# Fitting a minibinder to an actinomycete antitoxin domain

A threonine sits just after a pair of glycines, near the start of a helix, in the middle of the site considered here. The target is an antitoxin Xre/MbcA/ParS-like toxin-binding domain-containing protein from Actinomycetes, and the binder is an 89-residue miniprotein. All structures and binding outcomes here come from calculation, not experiment.

Target sequence: MAYRRAITLDVREVTRRLNASLGGTLVSALAGSSDTKSSHKWAKSTGPNPRPETVKRLYFAYEQWQKVSEAEGEHTARVWFIGANPWLGYDTPVNAIREGRLPEVATAAQALVDDSFSG

Starting binder: MSKKLSKKVSPKFQKKFEKLLKKQLKQLKVLKKAADKDKSKKAELLKYLMESEEQIKELIKEYNVPEDDAEDFIGEFEEKTLNVAFKKN

Co-folded model of the target and the binder:
């Protein structure tokens, strides 16, 4: 699967879309923010640039958001992001992304999508 | 707050915001403690965090808080709640 999207979005637009979908607080959490600016400030055109590891988590989260929401709808995607997930040892996707466990989250998201198609 | 609020931000809103946030932080501490002992309870912590943010946004809308001021209140909410919900002990 190609990493690059058909439309390349900058990190500020990705953050803005995630904030609209999950709320800025959860986006700040999954991005690993502890002493950095919140997702609210990253979304602003004049805000600080996120660190490289934050950018990686934001783009990754947006990719998973699109995958899950396209398969199951936005309400289910929100519940999925904050729900205890057996593929993650009953951790949540939000916390797993925060911890940098990106391949595990990608596998969990793909499992959901694959189940949707079989149903 | 980090900047002067506009005169359209009522003192009544400010008091309700402070009271609501204080209540939310107390509950977040309880939920964080439970989640530290049982990873599966982290979902309840995150659900409460999401619901708490919606309550703050609803209060902002109810009092017609201007967008610039709303950003400051939401920012304070985010900072304080993340410091509780994701603090390492």
């Amino acid at each position: 699967m190609a990493y690059r999207r058909a439309i390349t979005l900058d990190v500020r637009e990705v953050t803005r879309r995630l904030n609209a979908s999950l709320g800025g607080t959860l986006v700040s959490a999954l991005a690993g923010s502890s002493d950095t600016k919140s997702s609210h400030k990253w979304a602003k055109s004049t805000g600080p640039n996120p660190r490289p590891e934050t950018v990686k988590r934001l783009y990754f989260a947006y990719e998973q958001w699109q995958k899950v929401s396209e398969a199951e709808g936005e309400h289910t995607a929100r519940v999925w992001f904050i729900g205890a997930n057996p593929w993650l040892g009953y951790d949540t996707p939000v916390n797993a992304i925060r911890e940098g466990r990106l391949p595990e989250v990608a596998t969990a998201a793909q499992a959901l999508v694959d189940d949707s198609f079989s149903g | 707050m980090s900047k002067k609020l506009s005169k359209k931000v009522s003192p009544k809103f400010q008091k309700k915001f402070e009271k609501l946030l204080k209540k939310q932080l107390k509950q977040l501490k309880v939920l964080k403690k439970a989640a530290d002992k049982d990873k599966s309870k982290k979902a309840e912590l995150l659900k409460y965090l999401m619901e708490s943010e919606e309550q703050i946004k609803e209060l902002i809308k109810e009092y017609n808080v201007p967008e610039d001021d709303a950003e400051d209140f939401i920012g304070e909410f985010e900072e304080k709640t993340l410091n509780v919900a994701f603090k390492k002990n």

The binder meets the target with helix 2, which carries positions 39 to 53, and helix 3, which carries positions 71 to 86. Edits are always in the binder. Each variant is compared with the parent, meaning the best design so far.

## Variant 1

Q: Binder K39 lies against target D91, near the like charge of target R101. Binder E71 touches target H40 and forms a salt bridge with K44, while binder N83 grazes target S34. What does K39R+E71L+N83Q do?

A: It comes out behind in the prediction. R39 moves to target Y90, Q83 has no steady partner, and L71 touches target H40 and K44 but cannot pair charges. The lost salt bridge is a plausible cost, though the edits are not separated.

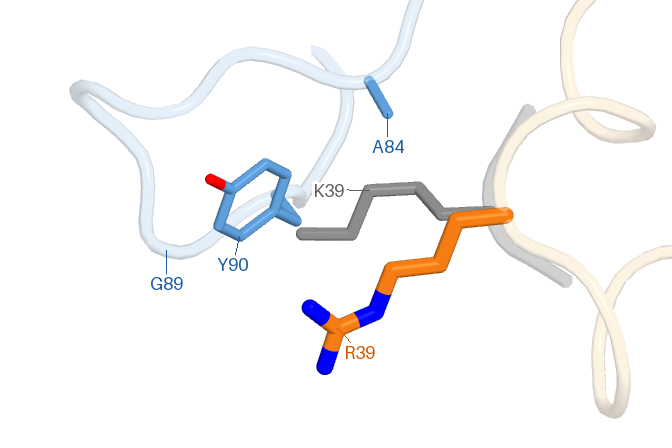
K39R near target A84, G89 and Y90, with the old binder overlaid on the new pose; old side chains are gray, new ones orange and target residues blue. These views use one predicted model apiece and draw its polar contacts as dashes; the discussion ignores those that don't recur across predictions.

## Variant 2

Q: Binder E53 hydrogen-bonds to the backbone of target G24 and T25 and to the T25 side chain. Binder F77 also rests on T25, and binder L82 on T25 and A29. How does E53K+F77N+L82I fare?

A: The calculation strongly disfavors it and finds no reliable placement for the binder. Exposed backbone NH groups at a helix start suit a carboxylate, so lysine is a likely mismatch, but the other edits may contribute.

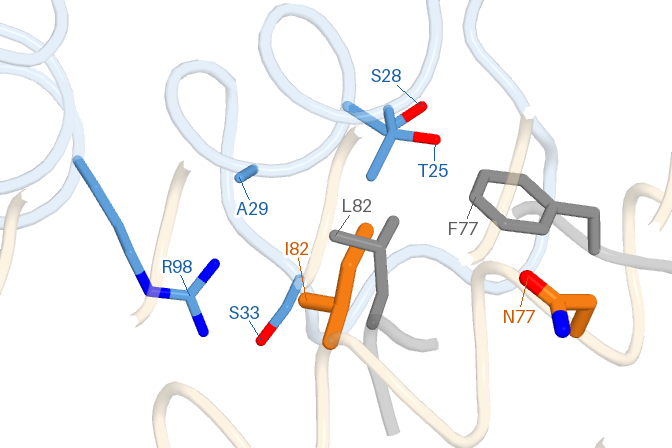
L82I and F77N with target T25, S28, A29, S33 and R98.

## Variant 3

Q: E53I alone replaces the glutamate that touches target G23 and hydrogen-bonds to G24 and T25. What follows?

A: The predicted effect is negative and large. I53 touches target T25, but its side chain cannot form hydrogen bonds, and a new bond from binder E78 to T25 does not compensate. This suggests that the helix start needs a hydrogen-bond acceptor at position 53.

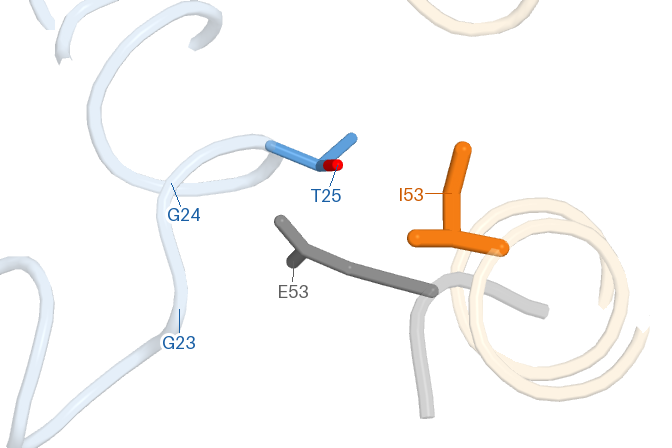
E53I with target G23, G24 and T25.

## Variant 4

Q: Binder K47 leans on target I82. What happens with K47A?

A: The calculation favors it, and it becomes the parent. A47 only brushes I82. Binder E78 gains a hydrogen bond to target S28 and binder F86 reaches target V94, while binder K39, K42 and A43 shift partners. Removing a long, charged side chain beside a hydrophobic residue may let the helices settle better.

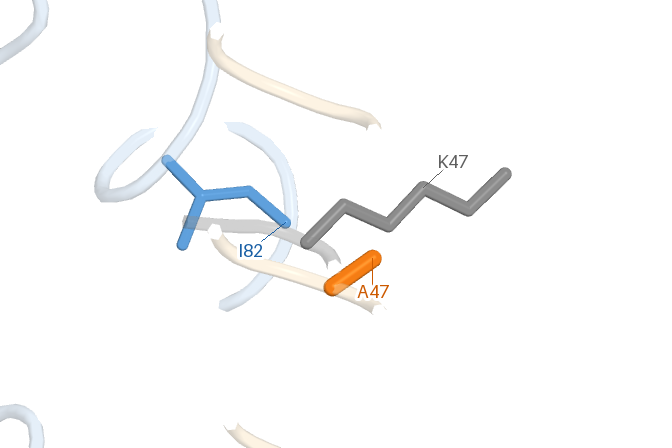
K47A beside target I82.

## Variant 5

Q: Binder K39 now touches target Y90, and binder A43 touches target I82. Binder M50 lies among target L22, L26, R78 and I82. How does K39R+A43N+M50L compare?

A: This variant falls far behind in the prediction. R39 has no lasting contact, N43 skims target I82, G83 and A84, and L50 no longer reaches target R78. Binder K42 also loses its salt bridge to target D91, and binder E53 a hydrogen bond to T25. The new side chains may unseat helix 2, though no single edit can be blamed.

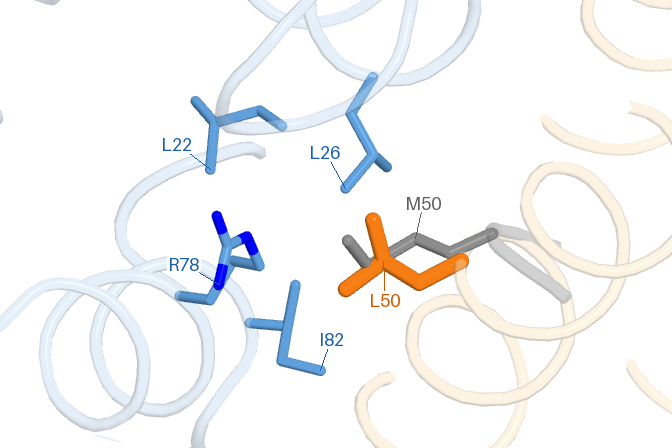
M50L among target L22, L26, R78 and I82.

## Variant 6

Q: Binder N83 makes no steady contact with the target. What is the effect of N83Y?

A: The predicted effect is negative. Y83 finds no partner either. Binder E79 gains target T36 and binder L82 loses target S28, but these small shifts do not clearly explain the result.

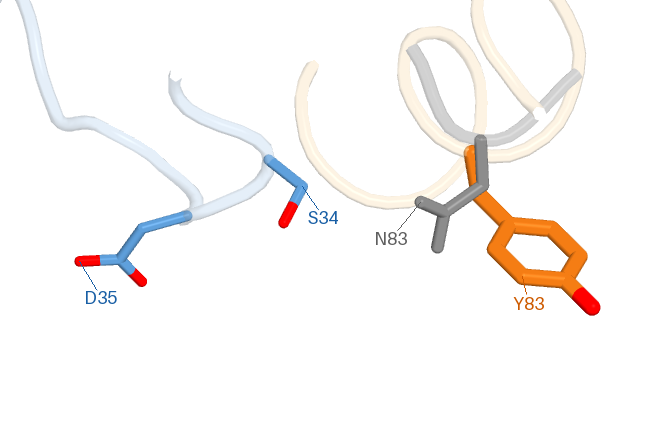
N83Y with target S34 and D35.

## Variant 7

Q: Binder K42 forms a salt bridge with target D91 and touches T92. Binder A43 meets target I82, and binder E53 bonds to target G24 and T25. What does K42D+A43G+E53P do?

A: It is heavily disfavored by the calculation, which yields no trustworthy complex. Each edit is a possible cause: aspartate would face the like charge of target D91, glycine loosens helices, and proline disrupts them while removing the glutamate's hydrogen bonds.

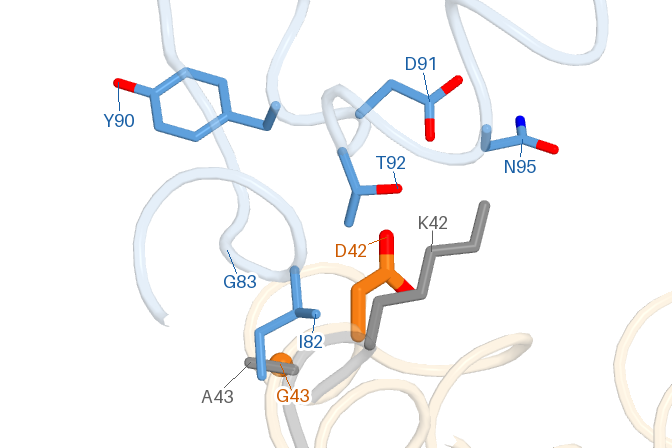
K42D and A43G, overlaid on the parent's pose, with target I82, G83, Y90, D91, T92 and N95.

## Variant 8

Q: Binder A47 brushes target I82, binder E53 caps the helix at target G24 and T25, and binder F86 lies on target A29, V94 and R98. Where does A47H+E53L+F86L land?

A: It lands far behind in the prediction. H47 contacts target I82, and L86 touches target T25 and A29, with a backbone hydrogen bond to R98. L53 merely grazes target G23. Given variant 3, losing the glutamate could be enough, so little is learned about the other two edits.

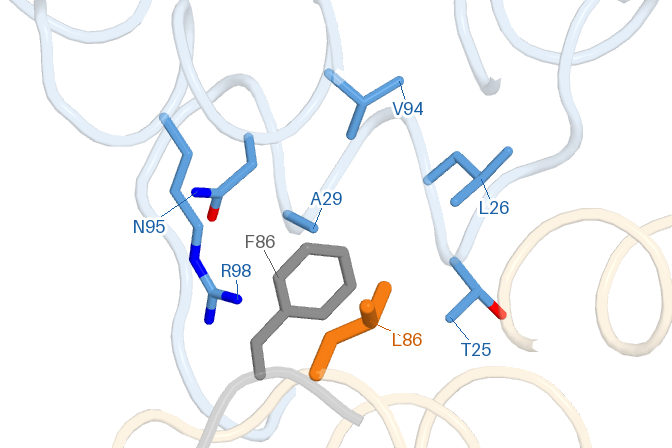
F86L with target T25, L26, A29, V94, N95 and R98.

## Variant 9

Q: Binder E71 touches target H40 and pairs with the charge of target K44. E71Q keeps the shape and removes the charge. What is the result?

A: The predicted effect is strongly negative. Q71 still touches K44, but the salt bridge is gone, as is another between binder K88 and target E99. Charge at position 71 therefore seems to matter. The contacts do not explain why variant 1, which also removes it, suffers less.

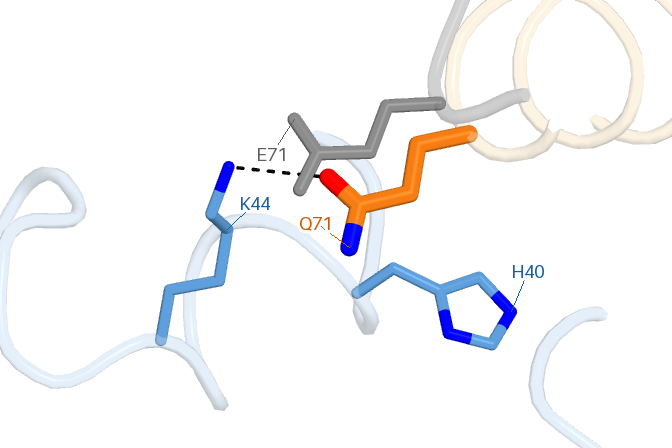
E71Q with target H40 and K44.

## Variant 10

Q: Binder L49 rests against target T25. How does L49S fare?

A: The calculation disfavors it by a wide margin. S49 makes only glancing contact with target T25 and L26, and binder F77 and E78 lose their packing against T25. Leucine probably completes a nonpolar enclosure around the threonine that small, polar serine leaves open.

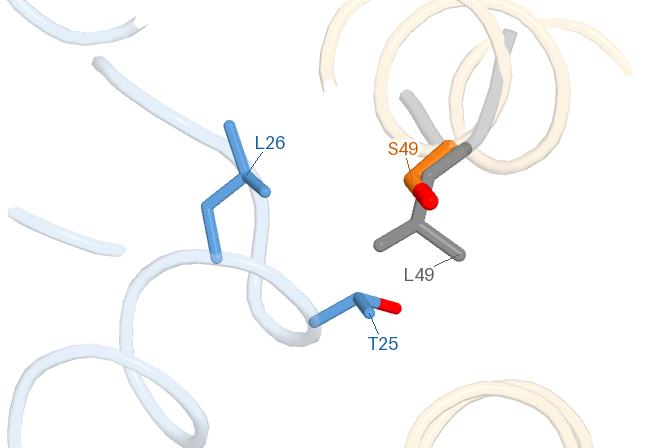
L49S with target T25 and L26.

## Variant 11

Q: Binder K39 touches target Y90, binder K42 pairs with target D91 and touches T92, and binder I74 touches target H40. What does K39V+K42R+I74L do?

A: It comes out ahead in the prediction, and all three edits pass into the new parent. V39 rests on target D91, R42 keeps the salt bridge and reaches target N95, and L74 has no steady target contact. Binder A43 regains target G83, and binder L46 regains V94. Arginine's broad charged group may suit the D91 and N95 surface, but the credit belongs to the set.

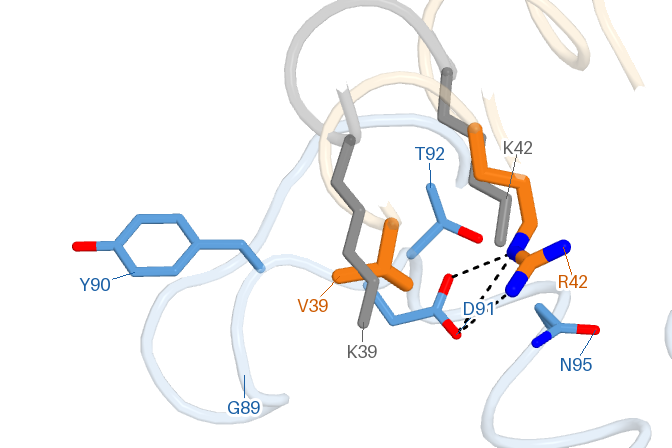
K42R and K39V with target G89, Y90, D91, T92 and N95.

## Variant 12

Q: Binder R42 engages target D91 and N95, binder A43 sits against target G83 and A84, and binder L82 covers target T25, S28 and A29. What about R42M+A43E+L82H?

A: The predicted effect is sharply negative, with no dependable binding arrangement. Methionine cannot form the salt bridge, glutamate may crowd a spot that fits alanine, and histidine is more polar than leucine. Their separate costs are unknown.

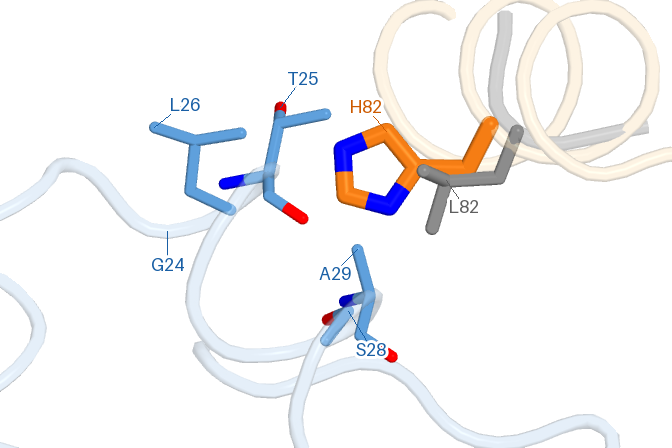
L82H, overlaid on the parent's pose, with target G24, T25, L26, S28 and A29.

## Variant 13

Q: Binder S40 skims target A84 and Y90, and binder R42 pairs with target D91. Binder E78 hydrogen-bonds to target S28 and the S39 backbone. How does S40F+R42L+E78Q compare?

A: It trails far behind in the prediction. F40 lies against target A84 and Y90, L42 touches target T92 and N95, and Q78 hydrogen-bonds to target H40 instead. The added nonpolar contact apparently cannot offset the lost salt bridge and redirected hydrogen bonds.

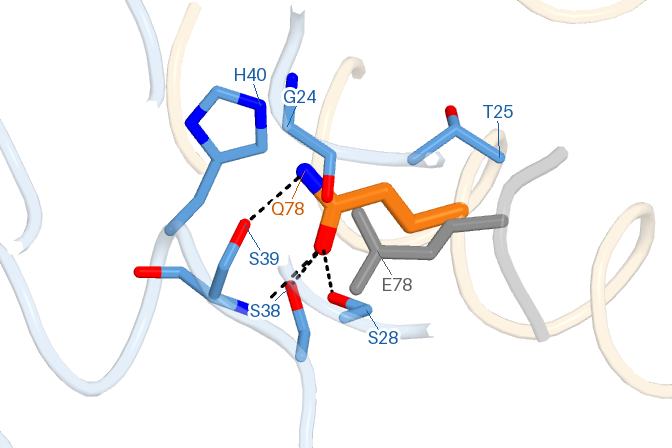
E78Q with target G24, T25, S28, S38, S39 and H40.

## Variant 14

Q: Binder L82 lies across target T25, S28 and A29. What does the larger ring of L82F bring?

A: The calculation disfavors it. F82 keeps those contacts and extends to target S34 and T36, but binder E53 loses its hydrogen bonds to T25, and binder F77 loses contact with it. The ring may push the binder off its fit around the threonine.

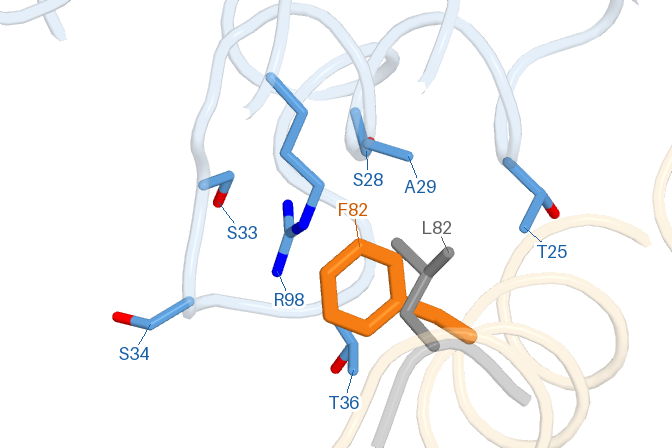
L82F with target T25, S28, A29, S33, S34, T36 and R98.

## Variant 15

Q: Binder L46 sits among target L26, I82, T92 and V94. What happens when L46V shortens it?

A: The prediction is essentially unchanged, and the parent keeps L46. V46 loses target T92 but still meets L26, I82 and V94. Covering these hydrophobic residues seems to be enough.

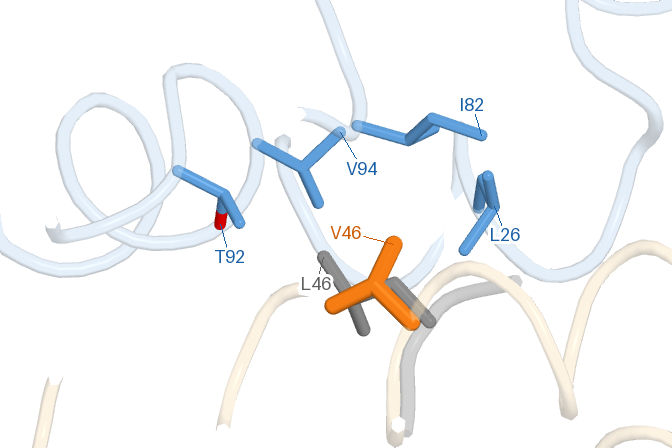
L46V with target L26, I82, T92 and V94.

## Variant 16

Q: Binder V39 touches target D91. Binder L46 and M50 share target L26 and I82, with L46 also reaching T92 and V94, and M50 reaching L22 and R78. How does V39K+L46F+M50L fare?

A: It comes out behind in the prediction. F46 and L50 keep the same partners, while K39 only grazes target G89 and Y90. Binder A43 loses target G83, and binder E53 loses its hydrogen bonds to T25. Extra bulk may lift helix 2, though the edits cannot be judged individually.

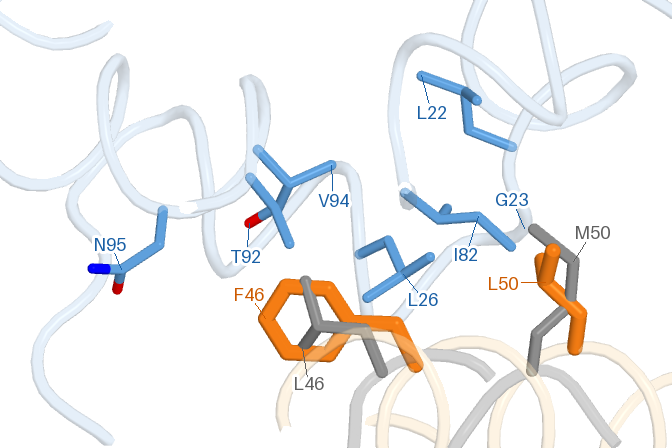
L46F and M50L with target L22, G23, L26, I82, T92, V94 and N95.

## Variant 17

Q: Binder R42 contacts target D91 and N95, binder L49 contacts target T25 and L26, and binder L82 contacts target T25, S28 and A29. What does R42K+L49Y+L82Q do?

A: It is strongly disfavored by the calculation, and the binder's position becomes uncertain. Lysine at 42 forms the salt bridge in an earlier parent, so bulky tyrosine and polar glutamine, both replacing leucines beside target T25, are the likelier causes.

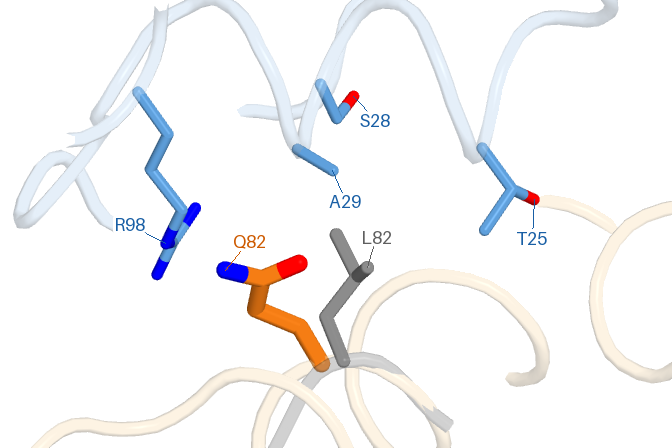
L82Q, overlaid on the parent's pose, with target T25, S28, A29 and R98.

## The resulting design

The best design is variant 11, which carries K39V+K42R+K47A+I74L relative to the start. It comes out ahead of the start in the prediction, and its interface is modelled with confidence.

Final binder: MSKKLSKKVSPKFQKKFEKLLKKQLKQLKVLKKAADKDVSKRAELLAYLMESEEQIKELIKEYNVPEDDAEDFLGEFEEKTLNVAFKKN

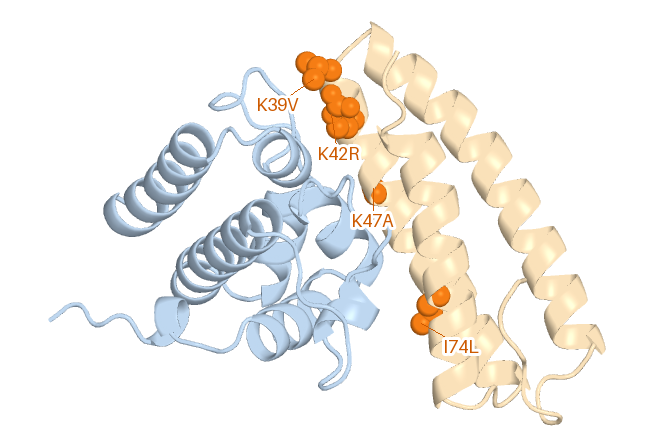
The whole final complex, with the target pale blue, the binder pale orange and side chains that differ from the start as orange spheres.

## What this target wants

The predictions favor a close fit around target T25. Binder E53 caps the helix start there, while binder L49, F77 and L82 surround the threonine. Single edits support glutamate at 53 and leucine at 49 and 82.

They also favor nonpolar side chains over the target patch of L22, L26, I82 and V94. Leucine or valine serves at binder position 46, with methionine retained at 50. Alanine is preferred to lysine at 47.

Toward the edges, the predictions favor an acid at binder position 71 for target K44. The best design also has R42 paired with target D91, A43 against target G83 and A84, E78 bonded to target S28 and S39, and F86 on target A29, N95 and R98, though no variant changes any of these alone.

The calculations argue against removing the acids at 53 or 71, putting serine at 49, or placing an aromatic ring at 82 or 83. Added contact is not predicted to pay when it disturbs the hydrogen bonds at target T25.